# Tuning an antibody Fv against a DUF1659 protein

The target is a DUF1659 domain-containing protein from Bacillota.

Target sequence: MKTVEKVKLKVSFTINDGEKNVNKSKTYSSINSSASDENLKKAGDAVLTLIEGNNKNVYRIEEAILD

Starting Fv, numbered sequentially along each chain: VH: QVQLVQSGAEVKKPGSSVKVSCKASGGTFRITKFGWVRQAPGQGLEWVGSVIELFGIQNYARKFQGRVTITADKSSNIAYMELTSLRFEDTAVYYCARTPLLPELGSDNENPDDGDVWGQGTTVTVSS VL: QSALTQPPSASGSPGQSVTISCTGTYNDVNNVVIVSWYQQHAGKVPKLMIFEADKRISGVPDRFSGSKSGNTASLTVSGLQAEDEADYYCSSWDLAKLTSVFGGGTKLTVL

Computed backbone of the complex, before any changes:
Amino acid sequence: MKTVEKVKLKVSFTINDGEKNVNKSKTYSSINSSASDENLKKAGDAVLTLIEGNNKNVYRIEEAILD
Amino acid sequence: QVQLVQSGAEVKKPGSSVKVSCKASGGTFRITKFGWVRQAPGQGLEWVGSVIELFGIQNYARKFQGRVTITADKSSNIAYMELTSLRFEDTAVYYCARTPLLPELGSDNENPDDGDVWGQGTTVTVSS
Amino acid sequence: QSALTQPPSASGSPGQSVTISCTGTYNDVNNVVIVSWYQQHAGKVPKLMIFEADKRISGVPDRFSGSKSGNTASLTVSGLQAEDEADYYCSSWDLAKLTSVFGGGTKLTVL
Repeated sequence: MKTVEKVKLKVSFTINDGEKNVNKSKTYSSINSSASDENLKKAGDAVLTLIEGNNKNVYRIEEAILD
Repeated sequence: QVQLVQSGAEVKKPGSSVKVSCKASGGTFRITKFGWVRQAPGQGLEWVGSVIELFGIQNYARKFQGRVTITADKSSNIAYMELTSLRFEDTAVYYCARTPLLPELGSDNENPDDGDVWGQGTTVTVSS
Repeated sequence: QSALTQPPSASGSPGQSVTISCTGTYNDVNNVVIVSWYQQHAGKVPKLMIFEADKRISGVPDRFSGSKSGNTASLTVSGLQAEDEADYYCSSWDLAKLTSVFGGGTKLTVL
């Protein structure tokens, strides 16, 4: 049993900077702790459609108290 | 530094249209959102809509759907907002704002200096 | 569309702290939004102060702080100074829909 207190949305991707492939990420803090995995995925995918790159992933980062 | 320069003030009659431009110069933003926000005299800020420059993805506030078109010209780095069927309540200052969507290369966890950049505003007056 | 509710006014004396609330109607489990705070002095363009609920833009004094709990975000101005007299707006950006909304604004008066 856990109580989720903090949620962040992270997206990761790989881009070519003209010389080599570079791994990048963006983390959005202070997302409502009640946000579902489904809606986090929708939001992450929406952001990732804006990126010219590959190896795209969406992460839920949470901090929770264990009961 | 990114700077946004908007077109000059407009005086329009009810039922006509207005097209406001917003030119971006300088800066390091790679993928950005051009947003349009208006403020009627003595009133608060109101989001009108946005376009994501590279993809032409348009999002409008419900009250403006059907009357607003927001576009961007990638080659000139100019965004436009066109509002049609003007009414007296459309009298406002119209601001463009450019928001970076992704961090610069090299960091994704720094507190960036790259918050919104706002244009100077374009006053649109609807008067008979 | 979502609505953000702010008190229309707030006030404090120099040196005091004032907190401005911003409450959304996003009550369901599906909200993925980014909350920001803007300051606008009379006759000036708005200025972004706080993003992601509690992160200050570079150059913003640390006496401005933000927080969020549930659907309510808060802006606290501590050590209140005369120049803090301005209108303050919260905004939310829905990441899935790529849409935004502003609160009605709060006129902060320094007494």

Every structure and binding outcome here is a computational prediction, and none comes from an assay.

## Mutant 1

Are heavy-chain Gly106Ala plus light-chain Asn31Arg and Val32Asp predicted to raise affinity?

Prediction: No, affinity falls sharply, and the starting design remains the parent sequence.

No reliable pose emerges. Heavy-chain Gly106 and light-chain Asn31 only graze the target in the parent, but light-chain Val32, in CDR-L1, nestles against target Ile31, Asn39, Leu40 and Ala43. Burying a carboxylate in that largely nonpolar patch is the likeliest problem.

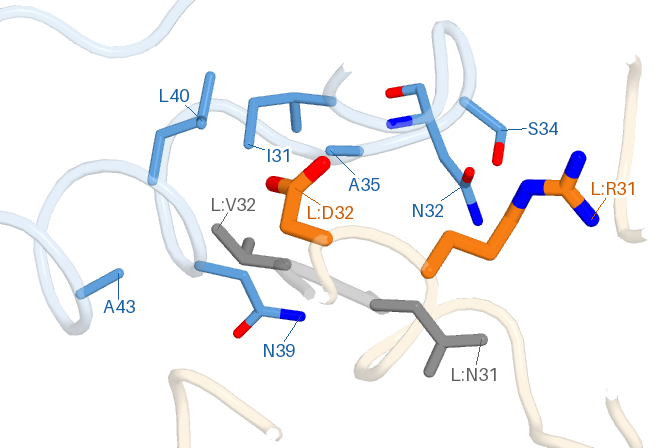
Light-chain Val32Asp and Asn31Arg, overlaid on the parent pose near target Ile31, Asn39, Leu40 and Ala43, with old side chains gray, new ones orange and target residues blue. Only one of the repeated predictions is pictured each time, with dashes for its possible hydrogen bonds; the description keeps to bonds found in a majority of the models.

## Mutant 2

Would the modelled Fv bind better or worse after light-chain Ile34Arg and Leu95Tyr?

Prediction: Much worse, so the parent stays.

Light-chain Ile34 (CDR-L1) and Leu95 (CDR-L3) both rest against target Tyr28. A long cation and a bulkier ring may disrupt that greasy cradle, though the mutant gives no dependable structure to check.

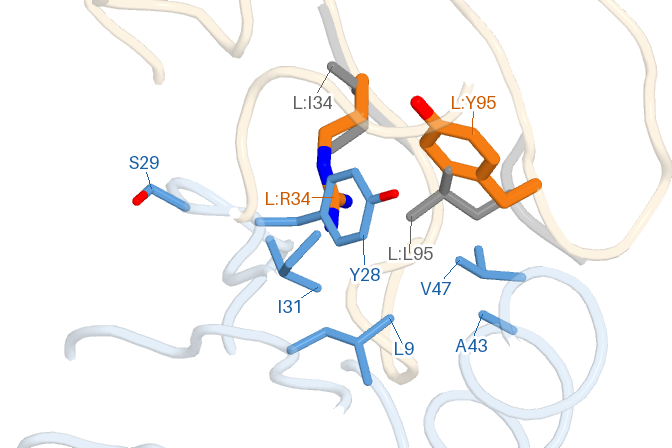
Light-chain Leu95Tyr and Ile34Arg, overlaid on the parent pose around target Tyr28, Ile31 and Val47.

## Mutant 3

With heavy-chain Pro103Asp and light-chain Val32Tyr, would the computed complex be more or less stable?

Prediction: Far less stable, and neither substitution is kept.

The Fv finds no convincing placement. Heavy-chain Pro103 normally lies against target Lys26 and probably stiffens CDR-H3. Aspartate could pair with the lysine but lacks that rigidity, while tyrosine may overfill the light-chain Val32 site.

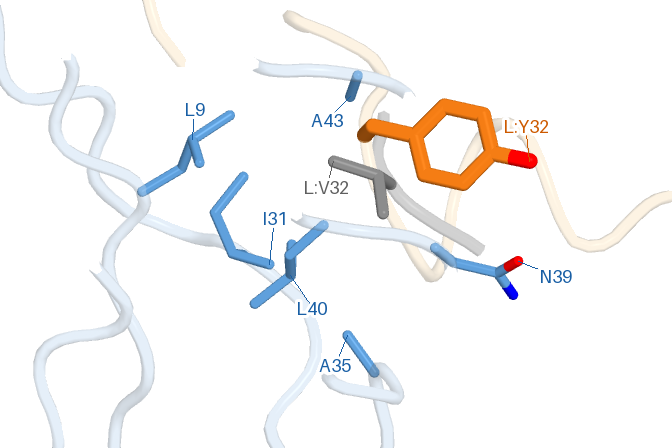
Light-chain Val32Tyr beside target Ile31, Asn39, Leu40 and Ala43.

## Mutant 4

Does predicted binding go down after heavy-chain Ser107Asp with light-chain Glu52Tyr and Asp54His?

Prediction: Yes, steeply. The parent stands.

Light-chain Glu52, in CDR-L2, forms a salt bridge with target Lys26, leans on target Tyr28 and hydrogen-bonds to target Ser29 and Ser30. The other replaced residues are peripheral. Tyrosine may crowd this polar strand edge, but the pose is too uncertain to tell.

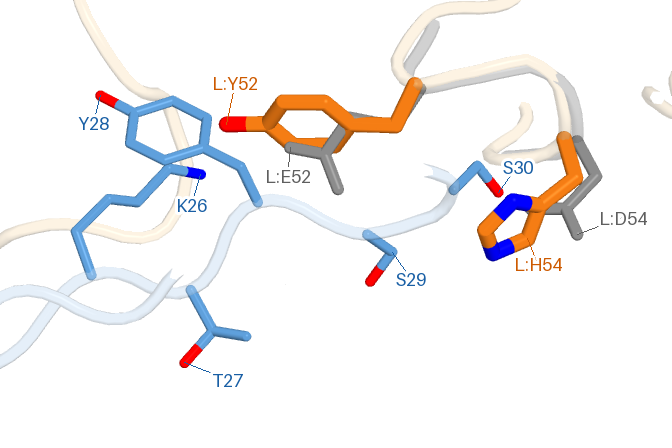
Light-chain Glu52Tyr and Asp54His, overlaid on the parent pose along target Lys26 to Ser30.

## Mutant 5

Is the mutant with heavy-chain Gly106Glu and light-chain Glu52Asn and Ala96Leu predicted to bind more strongly?

Prediction: No, it appears to bind more weakly and is dropped.

Light-chain Asn52 keeps the hydrogen bond to the target Ser29 backbone but gives up glutamate's other contacts. Light-chain Leu96 reaches beyond target Ala43 to Asn39 and Lys42, while heavy-chain Glu106 stays marginal. Light-chain Lys68 also loses its bond to target Asn32. The added packing apparently does not cover the losses.

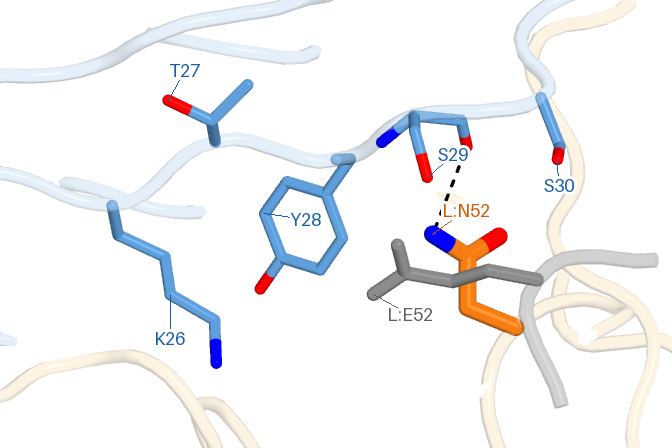
Light-chain Glu52Asn beside target Lys26, Tyr28, Ser29 and Ser30.

## Mutant 6

Do heavy-chain Leu102Arg and Ser107Asp with light-chain Asn30Thr bring a predicted gain in affinity?

Prediction: No, they reduce affinity, and the parent is retained.

Heavy-chain Leu102, in CDR-H3, sits against target Val47 and Ile51. Arginine makes no lasting contact, plausibly because its charge does not suit that hydrophobic surface, and neighboring heavy-chain Leu101 loses its backbone bond to target Tyr28. Heavy-chain Asp107 remains peripheral, and light-chain Thr30 still bonds to target Asn39, now through its backbone.

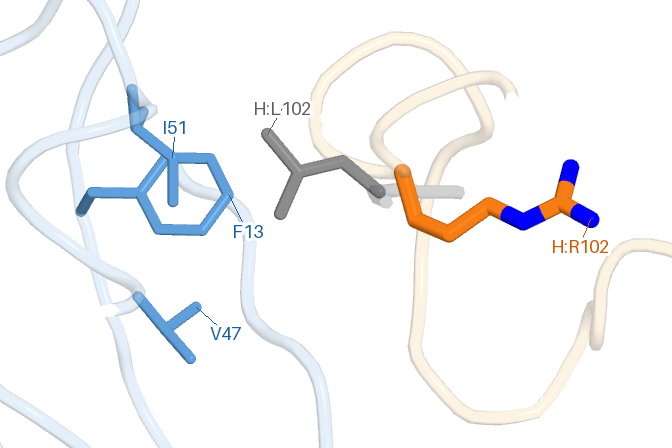
Heavy-chain Leu102Arg near target Phe13, Val47 and Ile51.

## Mutant 7

Should we expect better or worse binding after heavy-chain Phe55Ser and light-chain Val32Trp?

Prediction: Worse, so the parent carries on.

Heavy-chain Phe55, in CDR-H2, covers target Leu50, but neither new residue holds a contact. The Fv shifts, breaking hydrogen bonds to target Tyr28, Ser29 and Ser30 and bringing light-chain Lys55 near the like-charged target Lys26. Serine may be too small for its site and tryptophan too large.

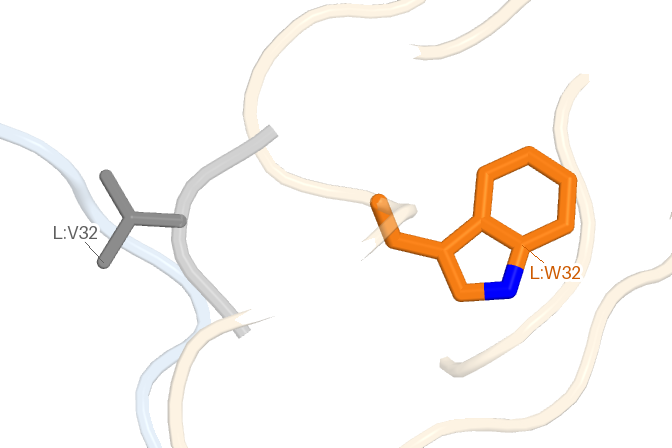
Light-chain Val32Trp, with the parent overlaid on the new pose and no target residue near enough to draw.

## Mutant 8

If heavy-chain Ile57Leu and Leu101Met and light-chain Asp54Tyr went in, would the modelled complex gain or lose stability?

Prediction: It loses stability, and the parent is unchanged.

Heavy-chain Met101 preserves the backbone bond to target Tyr28, and heavy-chain Leu57 still only brushes target Leu50. Light-chain Tyr54 gains packing against target Ser30, while light-chain Lys55 loses its bond to target Ser29. These small changes do not clearly explain the decline.

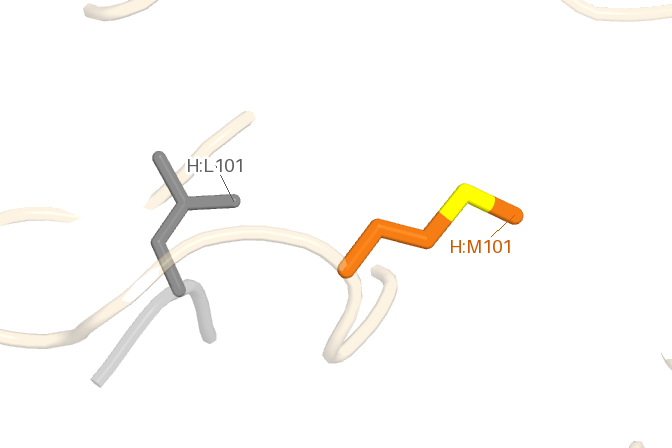
Heavy-chain Leu101Met, with the parent overlaid on the new pose and no target residue within drawing range.

## Mutant 9

Does computed binding drop after heavy-chain Leu105Ser and light-chain Glu52Tyr?

Prediction: Yes, it drops a long way, and both are discarded.

No trustworthy pose forms. Serine removes the hydrocarbon that heavy-chain Leu105 sets against target Ile15. Light-chain Tyr52 again accompanies a large loss, which suggests a poor fit, although it is not tested alone.

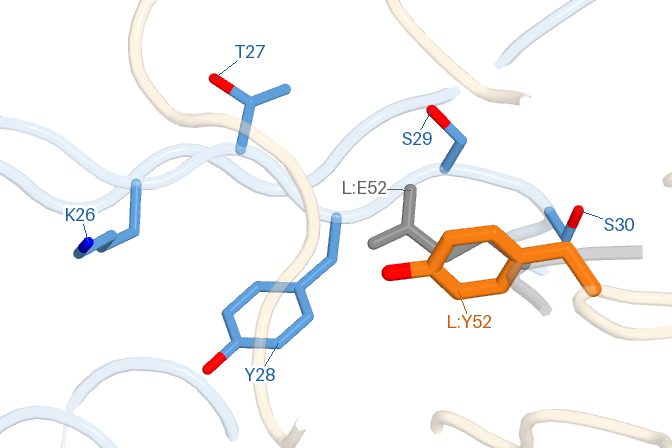
Light-chain Glu52Tyr next to target Lys26, Tyr28 and Ser29.

## Mutant 10

Are heavy-chain Leu102Tyr and Gly106Thr with light-chain Ala53Gly predicted to strengthen binding?

Prediction: No, binding appears weaker, so the parent holds.

Heavy-chain Tyr102 merely skims target Phe13, Ile15 and Ile51, giving up leucine's close packing on target Val47 and Ile51. The other positions stay at the fringe. The patch seems to select for shape as well as hydrophobicity.

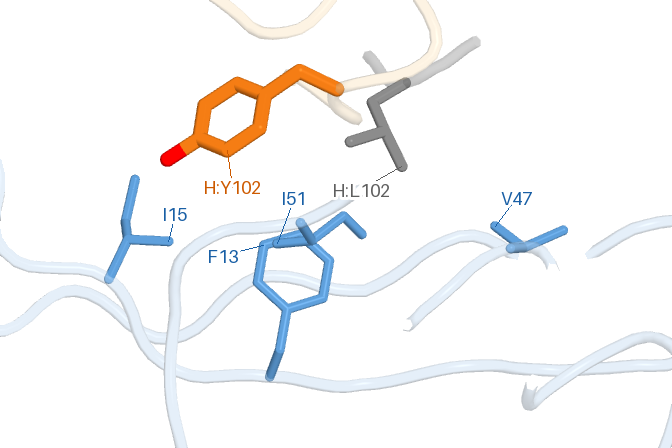
Heavy-chain Leu102Tyr among target Phe13, Ile15, Val47 and Ile51.

## Mutant 11

Do heavy-chain Ile52Val, Phe55Tyr and Asp108Ser increase predicted affinity?

Prediction: Yes, affinity improves, and this becomes the parent sequence.

Heavy-chain Val52 maintains the packing on target Leu50. Heavy-chain Tyr55 also covers that leucine, extends to target Ile51 and Glu52, and hydrogen-bonds to their backbone, something the phenylalanine ring cannot do. Light-chain Leu95 picks up target Val47. Heavy-chain position 108 has no steady contact before or after, though losing its charge could matter, so the credit is shared.

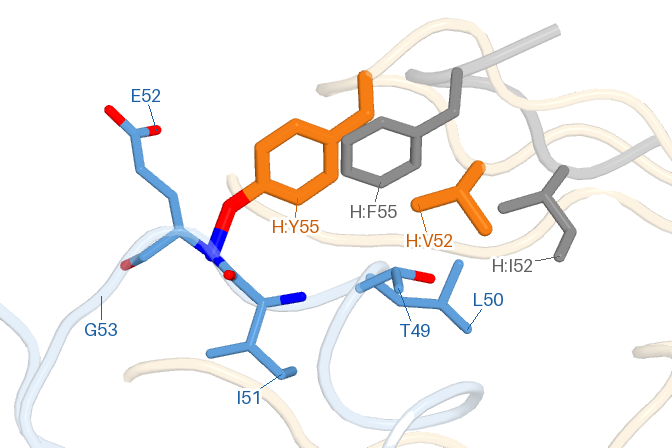
Heavy-chain Phe55Tyr and Ile52Val beside target Leu50, Ile51 and Glu52.

## Mutant 12

Is binding expected to be better or worse after heavy-chain Val52Ser with light-chain Val32Thr and Leu95Pro?

Prediction: Far worse. Mutant 11 remains the parent.

The complex has no well-defined pose. Hydroxyls replace nonpolar groups at heavy-chain 52, facing target Leu50, and at light-chain 32, facing target Ile31 and Leu40. Proline removes light-chain Leu95's reach toward target Tyr28 and Val47 and may bend CDR-L3. Any of these could contribute.

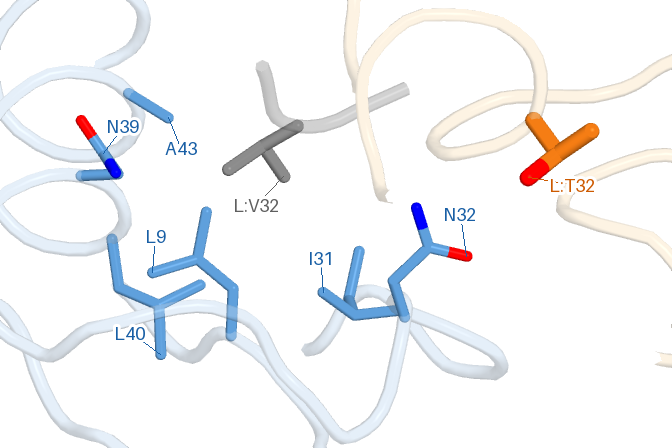
Light-chain Val32Thr, overlaid on the parent pose near target Ile31, Asn39, Leu40 and Ala43.

## Mutant 13

Would heavy-chain Glu110Ser and light-chain Glu52Ser make the computed complex more or less stable?

Prediction: More stable, making this the new parent sequence.

Light-chain Ser52 keeps only the bond to the target Ser29 backbone, surrendering the salt bridge, and heavy-chain position 110 goes from slight contact to none. Meanwhile, light-chain Phe51 settles against target Lys26, heavy-chain Ser107 bonds to target Lys24, and heavy-chain Leu101 packs against target Leu50. Trimming the glutamates may let these neighbors sit closer. Asparagine keeps the same bond in Mutant 5, which loses ground, so serine's size or the accompanying substitutions probably matter.

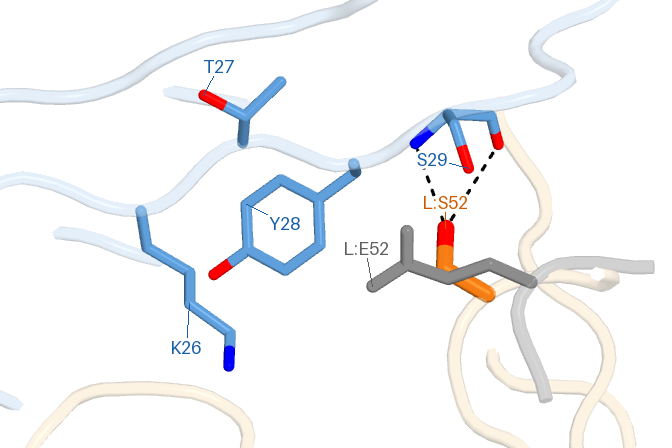
Light-chain Glu52Ser alongside target Lys26, Tyr28 and Ser29.

## Mutant 14

Does modelled binding go down with heavy-chain Arg30Gly and light-chain Ser52Glu?

Prediction: Yes, it goes down, and Mutant 13 stays the parent.

Glycine removes the packing of heavy-chain Arg30, in CDR-H1, against target Ile51. Light-chain Glu52 regains contacts with target Tyr28 and Ser30, but not the salt bridge. Light-chain Phe51 leaves target Lys26 and Tyr28, and heavy-chain Ser107 releases target Lys24, suggesting that glutamate competes with those contacts.

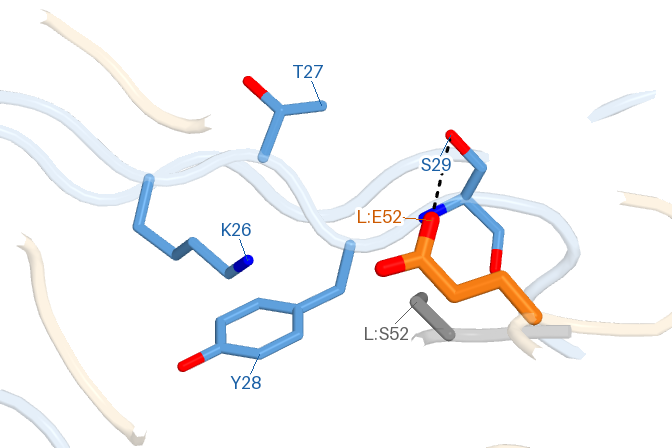
Light-chain Ser52Glu near target Lys26, Tyr28 and Ser29.

## Mutant 15

Is the mutant carrying heavy-chain Leu102Met and Ser108Pro with light-chain Ser52Glu predicted to bind more tightly?

Prediction: No, it appears to bind much more weakly, and the parent stays.

Heavy-chain Leu102 by now contacts target Phe13, Val47, Leu50 and Ile51, and methionine retains only the Leu50 contact. Heavy-chain Pro108 stays peripheral. Light-chain Glu52 does restore the salt bridge to target Lys26, but the light-chain Phe51 and heavy-chain Ser107 contacts vanish again. The ion pair seems insufficient to offset all this.

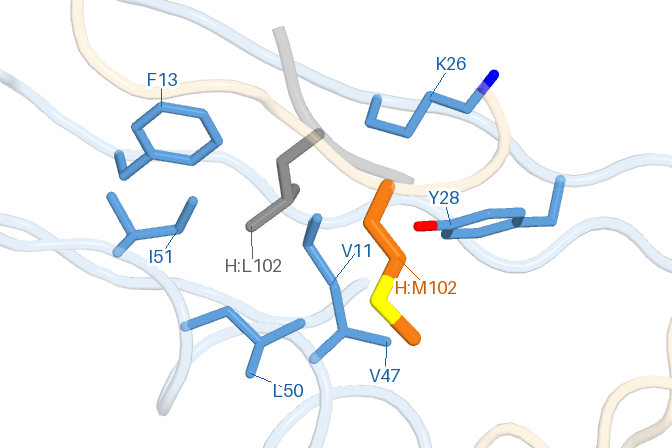
Heavy-chain Leu102Met amid target Phe13, Val47, Leu50 and Ile51.

## Mutant 16

Are light-chain Tyr26Leu and Ala96Phe gain-of-affinity substitutions in the model?

Prediction: No, together they cut affinity severely and are not kept.

No credible pose results. Light-chain Tyr26 only grazes target Asn32, though it may support CDR-L1. Light-chain Ala96 sits against Ala43 on a target helix, where a rigid phenyl ring probably lacks room.

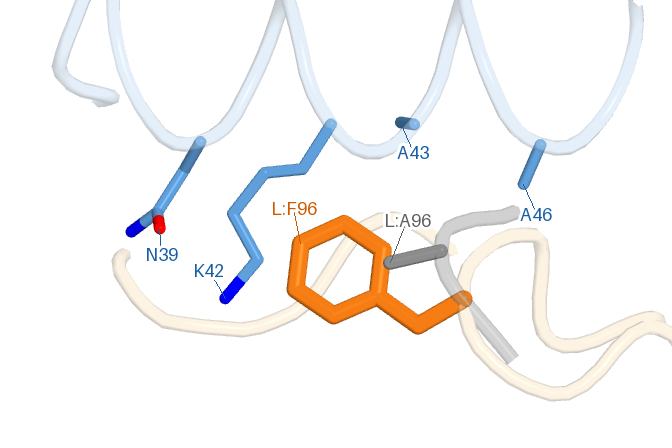
Light-chain Ala96Phe facing target Asn39, Lys42, Ala43 and Ala46.

## Mutant 17

Would predicted binding be better or worse after heavy-chain Tyr55Asp and Leu101Arg?

Prediction: Much worse, leaving the parent in place.

The Fv has no settled pose. Heavy-chain Leu101 bonds through its backbone to target Tyr28 and packs against target Leu50, a poor partner for arginine's charge. Heavy-chain Tyr55 has no steady contact in this parent, but aspartate might be repelled by target Glu52.

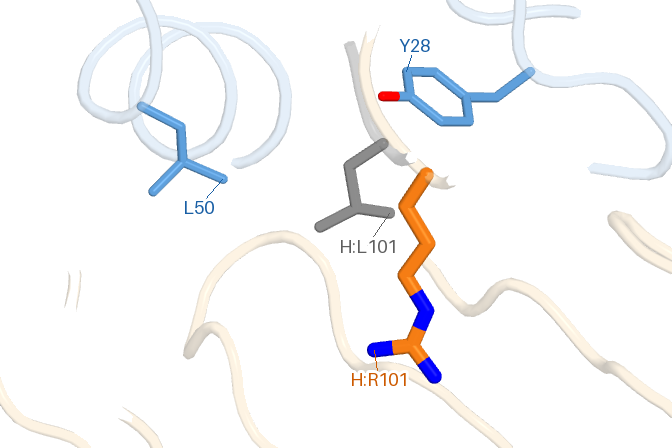
Heavy-chain Leu101Arg near target Tyr28 and Leu50.

## What this target wants

The best design is Mutant 13, predicted to bind far better than the start. It carries heavy-chain Ile52Val, Phe55Tyr, Asp108Ser and Glu110Ser, plus light-chain Glu52Ser.

Final sequence: VH: QVQLVQSGAEVKKPGSSVKVSCKASGGTFRITKFGWVRQAPGQGLEWVGSVVELYGIQNYARKFQGRVTITADKSSNIAYMELTSLRFEDTAVYYCARTPLLPELGSSNSNPDDGDVWGQGTTVTVSS VL: QSALTQPPSASGSPGQSVTISCTGTYNDVNNVVIVSWYQQHAGKVPKLMIFSADKRISGVPDRFSGSKSGNTASLTVSGLQAEDEADYYCSSWDLAKLTSVFGGGTKLTVL

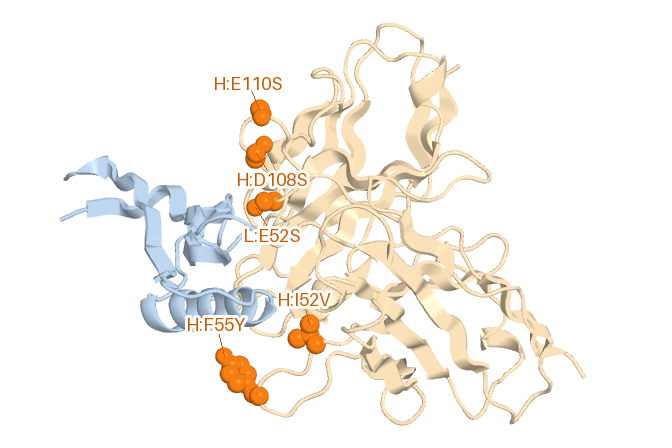
The final complex, with the target pale blue, the Fv pale orange and side chains that differ from the start as orange spheres.

Because substitutions always arrive in groups, these preferences are inferences. The predictions favor aliphatic side chains over target Phe13, Ile15, Val47, Leu50 and Ile51, supplied by heavy-chain Val52, Leu101, Leu102, Pro103 and Leu105 and light-chain Leu98. Every mutant replacing heavy-chain Leu102 fares worse. Tyrosine is favored at heavy-chain 55, although its contacts do not persist in the final model.

Near target Ala43, the predictions favor compact, nonpolar light-chain Val32 and Ala96. Target Tyr28 is best served by hydrophobic light-chain Ile34, Phe51 and Leu95, along with the backbone bond from heavy-chain Leu101.

At the edges, they favor small polar residues, with light-chain Ser52 bonding to target Ser29 and heavy-chain Ser107 to target Lys24. Framework lysines also take part: heavy-chain Lys74 pairs with target Glu52, and light-chain Lys68 bonds to target Ser30.

The changes to avoid, on these predictions, are charges or hydroxyls in the hydrophobic contacts, large rings at light-chain 32, 52 or 96, and chasing a salt bridge to target Lys26 at the expense of nearby packing.